User: An isoleucine on a strand, with acidic residues close by, marks this site on a toxin from Clostridia. The binder is a nanobody, numbered sequentially along its chain.

Target: MAWICDEDEVKDFLRRLHSILKSGDEKTTLVIVKENRPGDKTSKFMRQYNITSRIIYEELLKLDITNYSYTDYDDNPRYNGETVWIFGQIFEDIEVYIKLKIRDGRRTVVCLSFHEAEYDLDYPYL

Starting nanobody: QVQLVESGGGSVQAGGSLRLSCAASGQTFSIYVMGWFRQAPGKEREGVAALLSRDGKTYYADSVKGRFTVSLDNAKNTVYLQMNSLKPEDTALYYCAAAVRMVSFRKLKERADYWGQGTQVTVSA

Predicted structure:
């Protein structure tokens, strides 16, 4: 069940996110999850708009509290109980759905989704 | 509450230029996007240009790219539409719109929170 974290919790996540990303570059700090199948929305979106990992890295660095939408649990059974963070951003005049988590032990940001939002997102701190 | 007031409309011959202004007042710190729309007689209102206030990114309808420029004066909370190389097809009532939520240019028509009253632009051959 999705929930809204309080403002301080979101700011803490963003500080950790940016700290990790700034500690290296897109090749060392960012993992973009791509399903190995034709229907993968992130891969399709990246191909359609010529989006590289570097571009996603730069967009994630631009995220602030006003981009936050909601928090949820990862729906993958292997990661049950892990928290994922949903953000939105206007990119090339498209509302982009961004799903992220942090792997603390690896100091990496995992981008689980980066594709056009299928429904309008709410932004509690905008 | 936000109020939008357009100005700068008028008559000009084809090839000429006009600059429209949209002054925002009230709780303007909450504005995420400001945009320009136009409606010619017998046609649906269409998007012309928009500007995201935080980072200044701009978006344009294909019909005006290269001829129109949208810009923002943050000190005056005023967005401008510089219209160059005007054509008779640009004749329309021009409206300013604003949203206080994250809204793309393509969805701004349906999602705008505030609209101005409009200013007429007439381009004669």

How do they meet?

Reply: The structures are computed, not measured, and so is every verdict on whether an edit strengthens, weakens or maintains binding. The isoleucine is target I90, against which lie the binder's Y32 in CDR1, L52 in CDR2 and M102 in CDR3. The backbone of binder F105 and R106 hydrogen-bonds to target D93, and binder R111 forms a salt bridge with target D120.

User: What does S53→L + R54→K do in the binder's CDR2?

Reply: It brings a large predicted gain and becomes the current lead. R54 rests against the target's helical T66 and hydrogen-bonds to it. K54 keeps that bond, adds another to target N67 and forms a salt bridge with target D64. Position 53 has no stable contact before or after. The lysine plausibly fits this polar patch better, though the two edits are not tested apart.

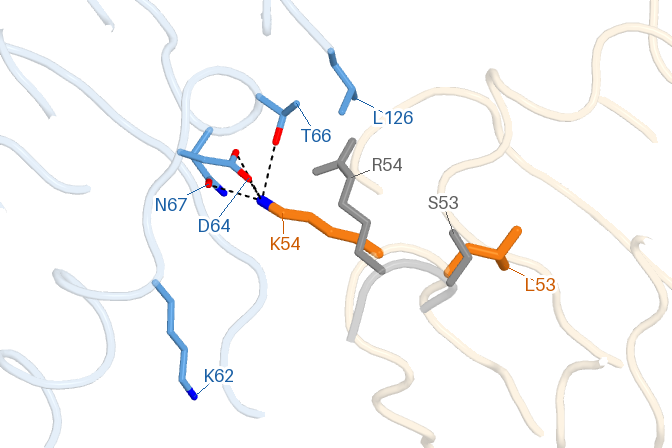
R54→K + S53→L with target D64, T66 and N67, showing old side chains in gray, new ones in orange and target residues in blue. Only one of the repeated predictions is pictured each time, with dashes for its possible hydrogen bonds; a bond that most other predictions lack is treated as absent in the text.

User: And Y59→F + R101→L?

Reply: The predicted effect is strongly negative. In the current lead, Y59 of CDR2 lies against target D93, and R101 of CDR3 grazes target L126. The edits remove a hydroxyl and a positive charge, both potentially useful on an acidic surface, but the design cannot be placed reliably, so its contacts are unknown.

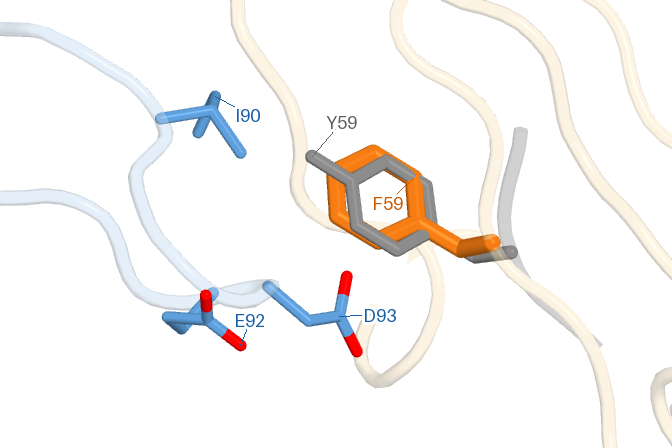
Y59→F with target I90, E92 and D93.

User: What about F29→S + V103→T?

Reply: This pair is predicted to be neutral and is not carried forward. Position 29 in CDR1 makes no lasting contact with either side chain. In CDR3, threonine brushes target I90 just as the similarly shaped valine does.

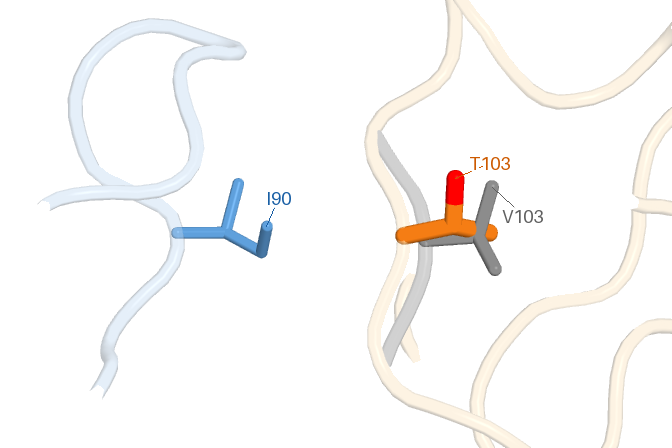
V103→T with target I90.

User: How does Y32→Q + V100→G fare?

Reply: It is predicted to bind better and becomes the current lead. Q32 lies against target L126, whereas the tyrosine meets target I90, and G100 gives up valine's faint touch on L126. Binder K54 now also leans on target T66 and L126, and binder R101 hydrogen-bonds to the backbone of target L121, although binder K107 loses its salt bridge to target D120. Smaller side chains may let the loops resettle, but neither edit can take sole credit.

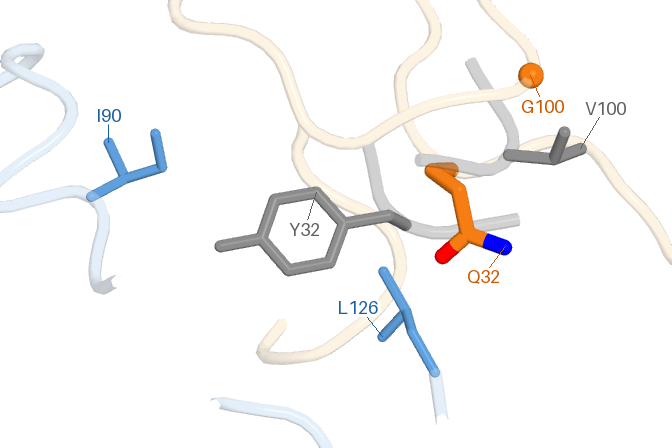
Y32→Q + V100→G with target I90 and L126.

User: What happens with L52→S + Y59→W + R111→K?

Reply: A large loss is predicted. In the current lead, L52 and Y59 both cover target I90, Y59 also meets target D93, and R111 pairs with target D120. No dependable arrangement emerges for the new design. Serine offers less nonpolar surface, tryptophan is bulkier and lysine has less reach, so any of them could contribute.

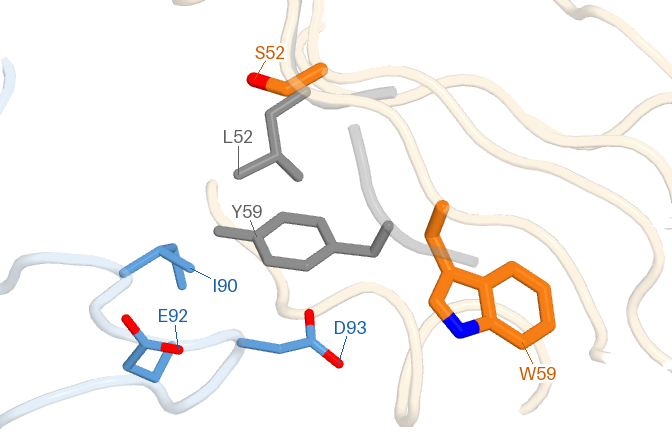
Y59→W + L52→S with target I90, E92 and D93.

User: And K57→Y + M102→R?

Reply: These are predicted to be highly damaging. M102 sits among target I90, Y123 and L126. Arginine keeps those neighbours and adds a hydrogen bond to the backbone of target T66, but binder K54 loses its own bond to T66. Position 57 in CDR2 only skims the target either way. Placing a charge among largely nonpolar side chains is a likely cost.

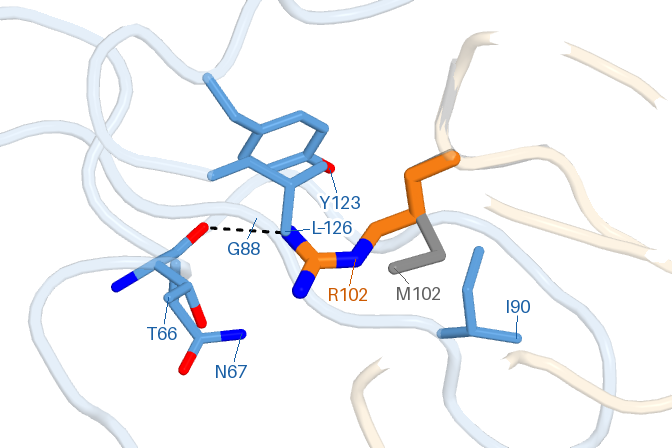
M102→R with target T66, I90, Y123 and L126.

User: What does R101→P + S104→I give?

Reply: The design is predicted to bind far worse. R101 lies against target D120, bonds to the backbone of L121 and pairs with D122, while binder S104 sits against target D93. Proline cannot supply arginine's polar contacts and constrains the loop, and isoleucine may be too bulky. Both ideas are inferences, since the new complex is too uncertain to interpret.

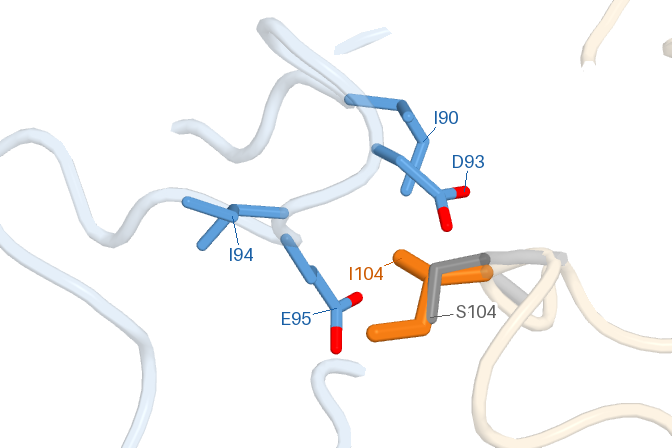
S104→I, laid onto the earlier design's pose, with target I90, D93, I94 and E95.

User: How about F29→S + V103→T + S104→T?

Reply: This is predicted to be beneficial, and all three edits enter the current lead. Where S104 meets only target D93, T104 also reaches target I90 and I94. Binder Y59 gains contact with target E92. S29 still has no stable partner, and T103 only brushes I90. Those two edits are neutral on an earlier lead, which points to S104→T. Its extra methyl group probably suits the isoleucines while the side chain stays small and polar.

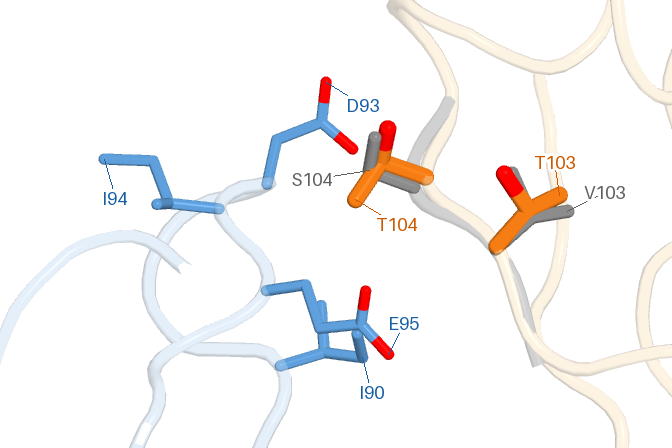
S104→T + V103→T with target I90, D93, I94 and E95.

User: And Y59→H + R106→H + R111→Y?

Reply: The predicted effect is sharply negative. R106 and R111, both in CDR3, form salt bridges with target E116 and D120, respectively. Their replacements offer only hydrogen bonds, H106 to target D93 and Y111 to D120. H59 keeps target D93 but loses E92. Hydrogen bonds seem a poor substitute for charge pairing here.

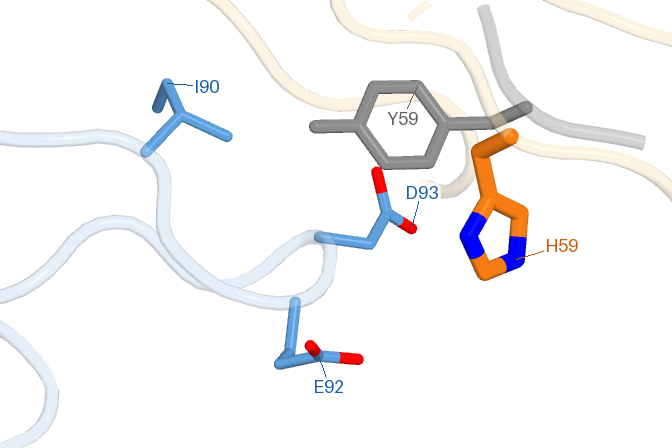
Y59→H with target I90, E92 and D93.

User: What comes of L52→M + R106→K?

Reply: A predicted loss. M52 gives up leucine's contact with target I90 and merely grazes target D93. K106 keeps the backbone bond to D93 but not the salt bridge to target E116, perhaps because lysine is shorter. Binder T104 also slips off I90, and binder K57 comes near the target's likewise positive K62.

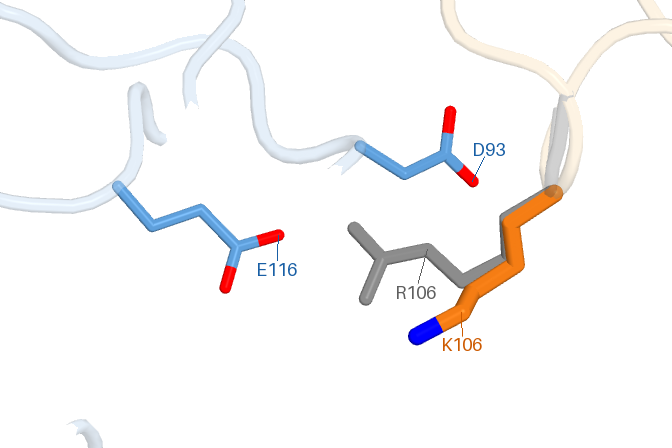
R106→K with target D93 and E116.

User: What about L52→R + R101→S?

Reply: Together they are predicted to be severely deleterious. R52 still lies on target I90, but brings a charge to a nonpolar contact. S101 loses the bond to the backbone of target L121 and scarcely reaches target L126. Binder Y59 also leaves target E92. Either edit could be responsible.

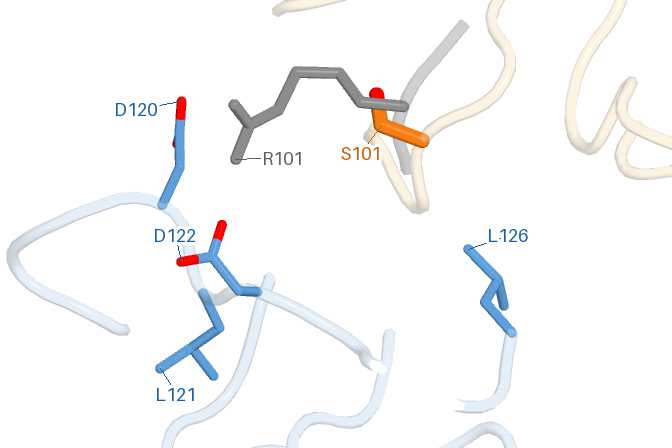
R101→S with target D120, L121, D122 and L126.

User: And R101→H + F105→H?

Reply: Predicted binding is much worse. In the current lead, R101 bonds to the backbone of target L121, and F105 uses its own backbone to bond to target D93. Histidine may be too short at 101, though it could in principle keep the bond at 105. Without a trustworthy model of the new complex, the cause stays open.

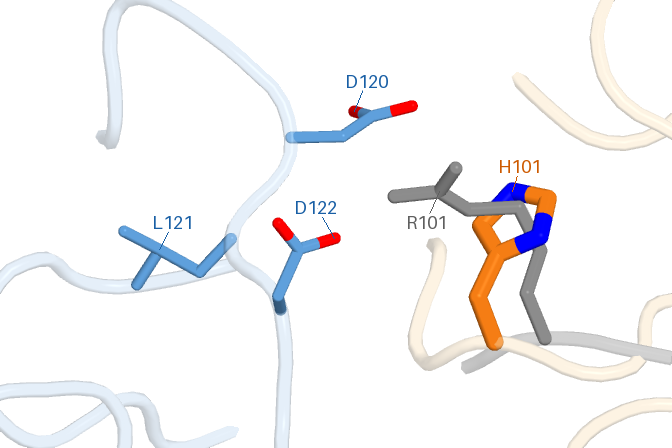
R101→H with target D120, L121 and D122.

User: How does T104→Y + R111→N compare?

Reply: It shows a heavy predicted loss. T104 nestles against target I90, D93 and I94, where a tyrosine ring may not fit, and neutral asparagine cannot reproduce R111's salt bridge to target D120. The design finds no convincing placement against which to check either idea.

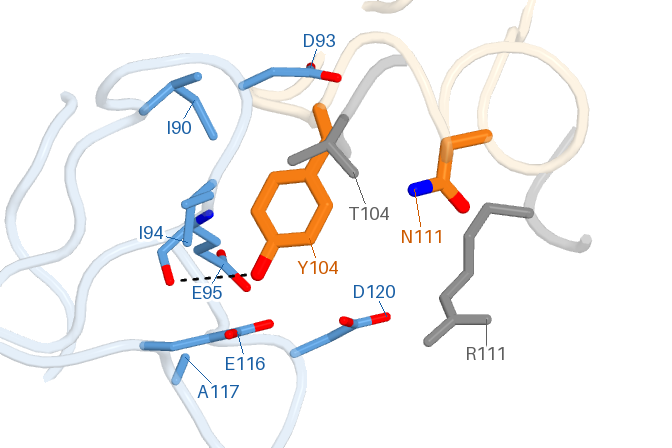
T104→Y + R111→N with target I90, D93, I94 and D120.

User: What does M102→V + R111→H do?

Reply: The predicted effect is negative. Valine keeps methionine's contacts with target I90, Y123 and L126, but H111 has a hydrogen bond to target D120 in place of the salt bridge. Binder R101 also loses its bond to target L121. A looser hold on that target loop is a reasonable reading, although the smaller valine may contribute.

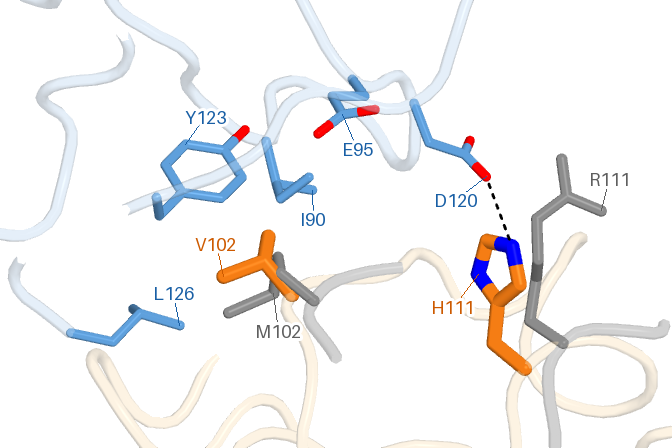
M102→V + R111→H with target I90, D120, Y123 and L126.

User: And K54→I + R106→F?

Reply: This design is predicted to bind far worse. K54 engages target D64, T66 and N67, and R106 pairs with target E116. The new contacts cannot be modelled with confidence, but nonpolar side chains can form neither salt bridge, which probably matters on so acidic a site.

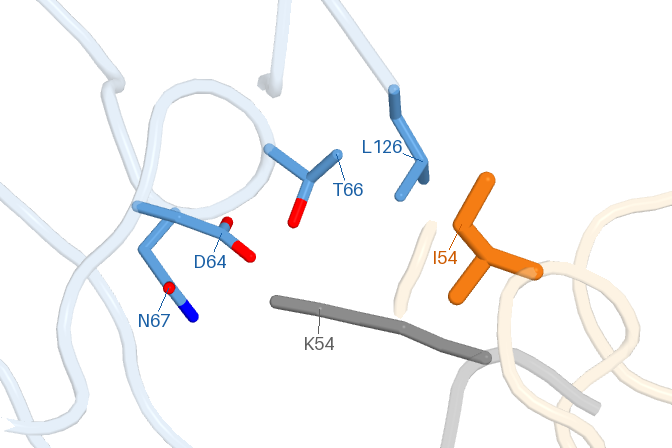
K54→I with target D64, T66 and N67.

User: What about Y59→N + K107→M?

Reply: The pair is predicted to be very damaging. N59 retains target D93 but loses the tyrosine's contact with target E92. In CDR3, M107 loses lysine's glancing touch on target D120. These small contact changes do not fully explain the result, so the missing ring or positive charge may count for more than they suggest.

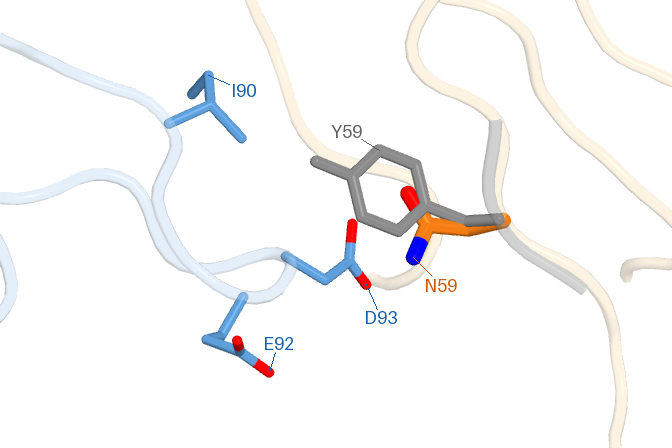
Y59→N with target I90, E92 and D93.

User: And Y59→S + R101→Y + R111→K?

Reply: The predicted loss is large. S59 hardly reaches target D93, whereas tyrosine spans both E92 and D93. Y101 loses the bond to target L121 and finds no stable replacement. K111 preserves the salt bridge to target D120, so the other two edits are the likelier causes.

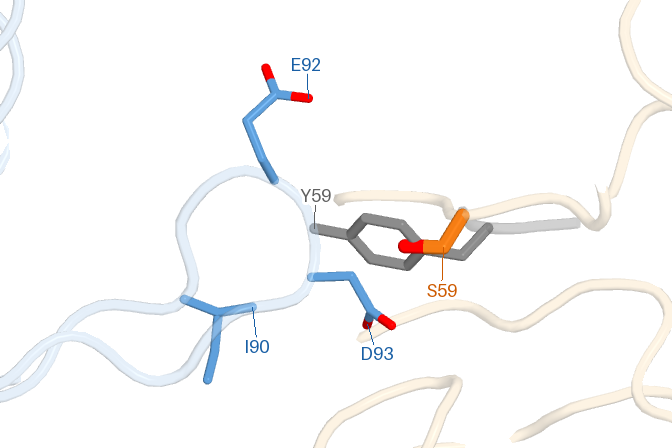
Y59→S with target I90, E92 and D93.

User: Which design comes out best overall?

Reply: The current lead, with F29→S + Y32→Q + S53→L + R54→K + V100→G + V103→T + S104→T. It is predicted to bind far better than the start, and its interface is modelled with confidence.

Its sequence: QVQLVESGGGSVQAGGSLRLSCAASGQTSSIQVMGWFRQAPGKEREGVAALLLKDGKTYYADSVKGRFTVSLDNAKNTVYLQMNSLKPEDTALYYCAAAGRMTTFRKLKERADYWGQGTQVTVSA

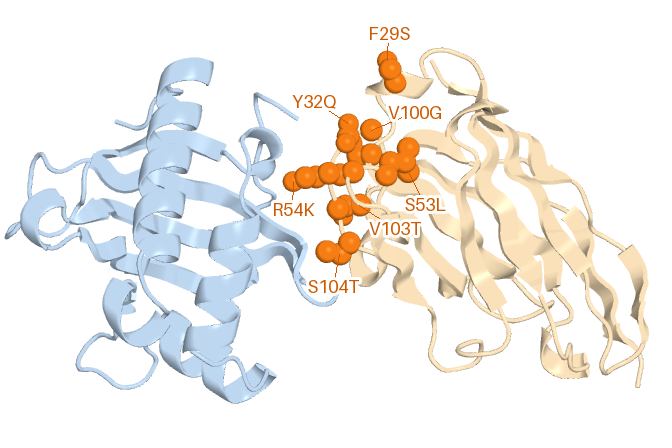
The whole final complex, with the target pale blue, the binder pale orange and side chains that differ from the start as orange spheres.

User: What does this target want from a binder?

Reply: The predictions favor uncharged side chains packed around target I90. Binder L52 lies on it, M102 spans it and target Y123 and L126, and the compact T104 links it to target D93 and I94. Alongside, binder Q32 meets target L126, and the aromatic Y59 covers target E92 and D93.

Around that patch they favor positive charges: binder K54 for target D64, R106 for target E116, R111 for target D120, and R101 for the backbone of target L121. The binder's backbone at 105 and 106 holds target D93, and its K57 bonds to the backbone of target I90.

Because the edits come in groups, each single preference is an inference. With that caution, the predictions favor avoiding a charge at binder position 52 or 102, bulk at 104, replacement of Y59, and loss of the positive side chains at 54, 101, 106 and 111.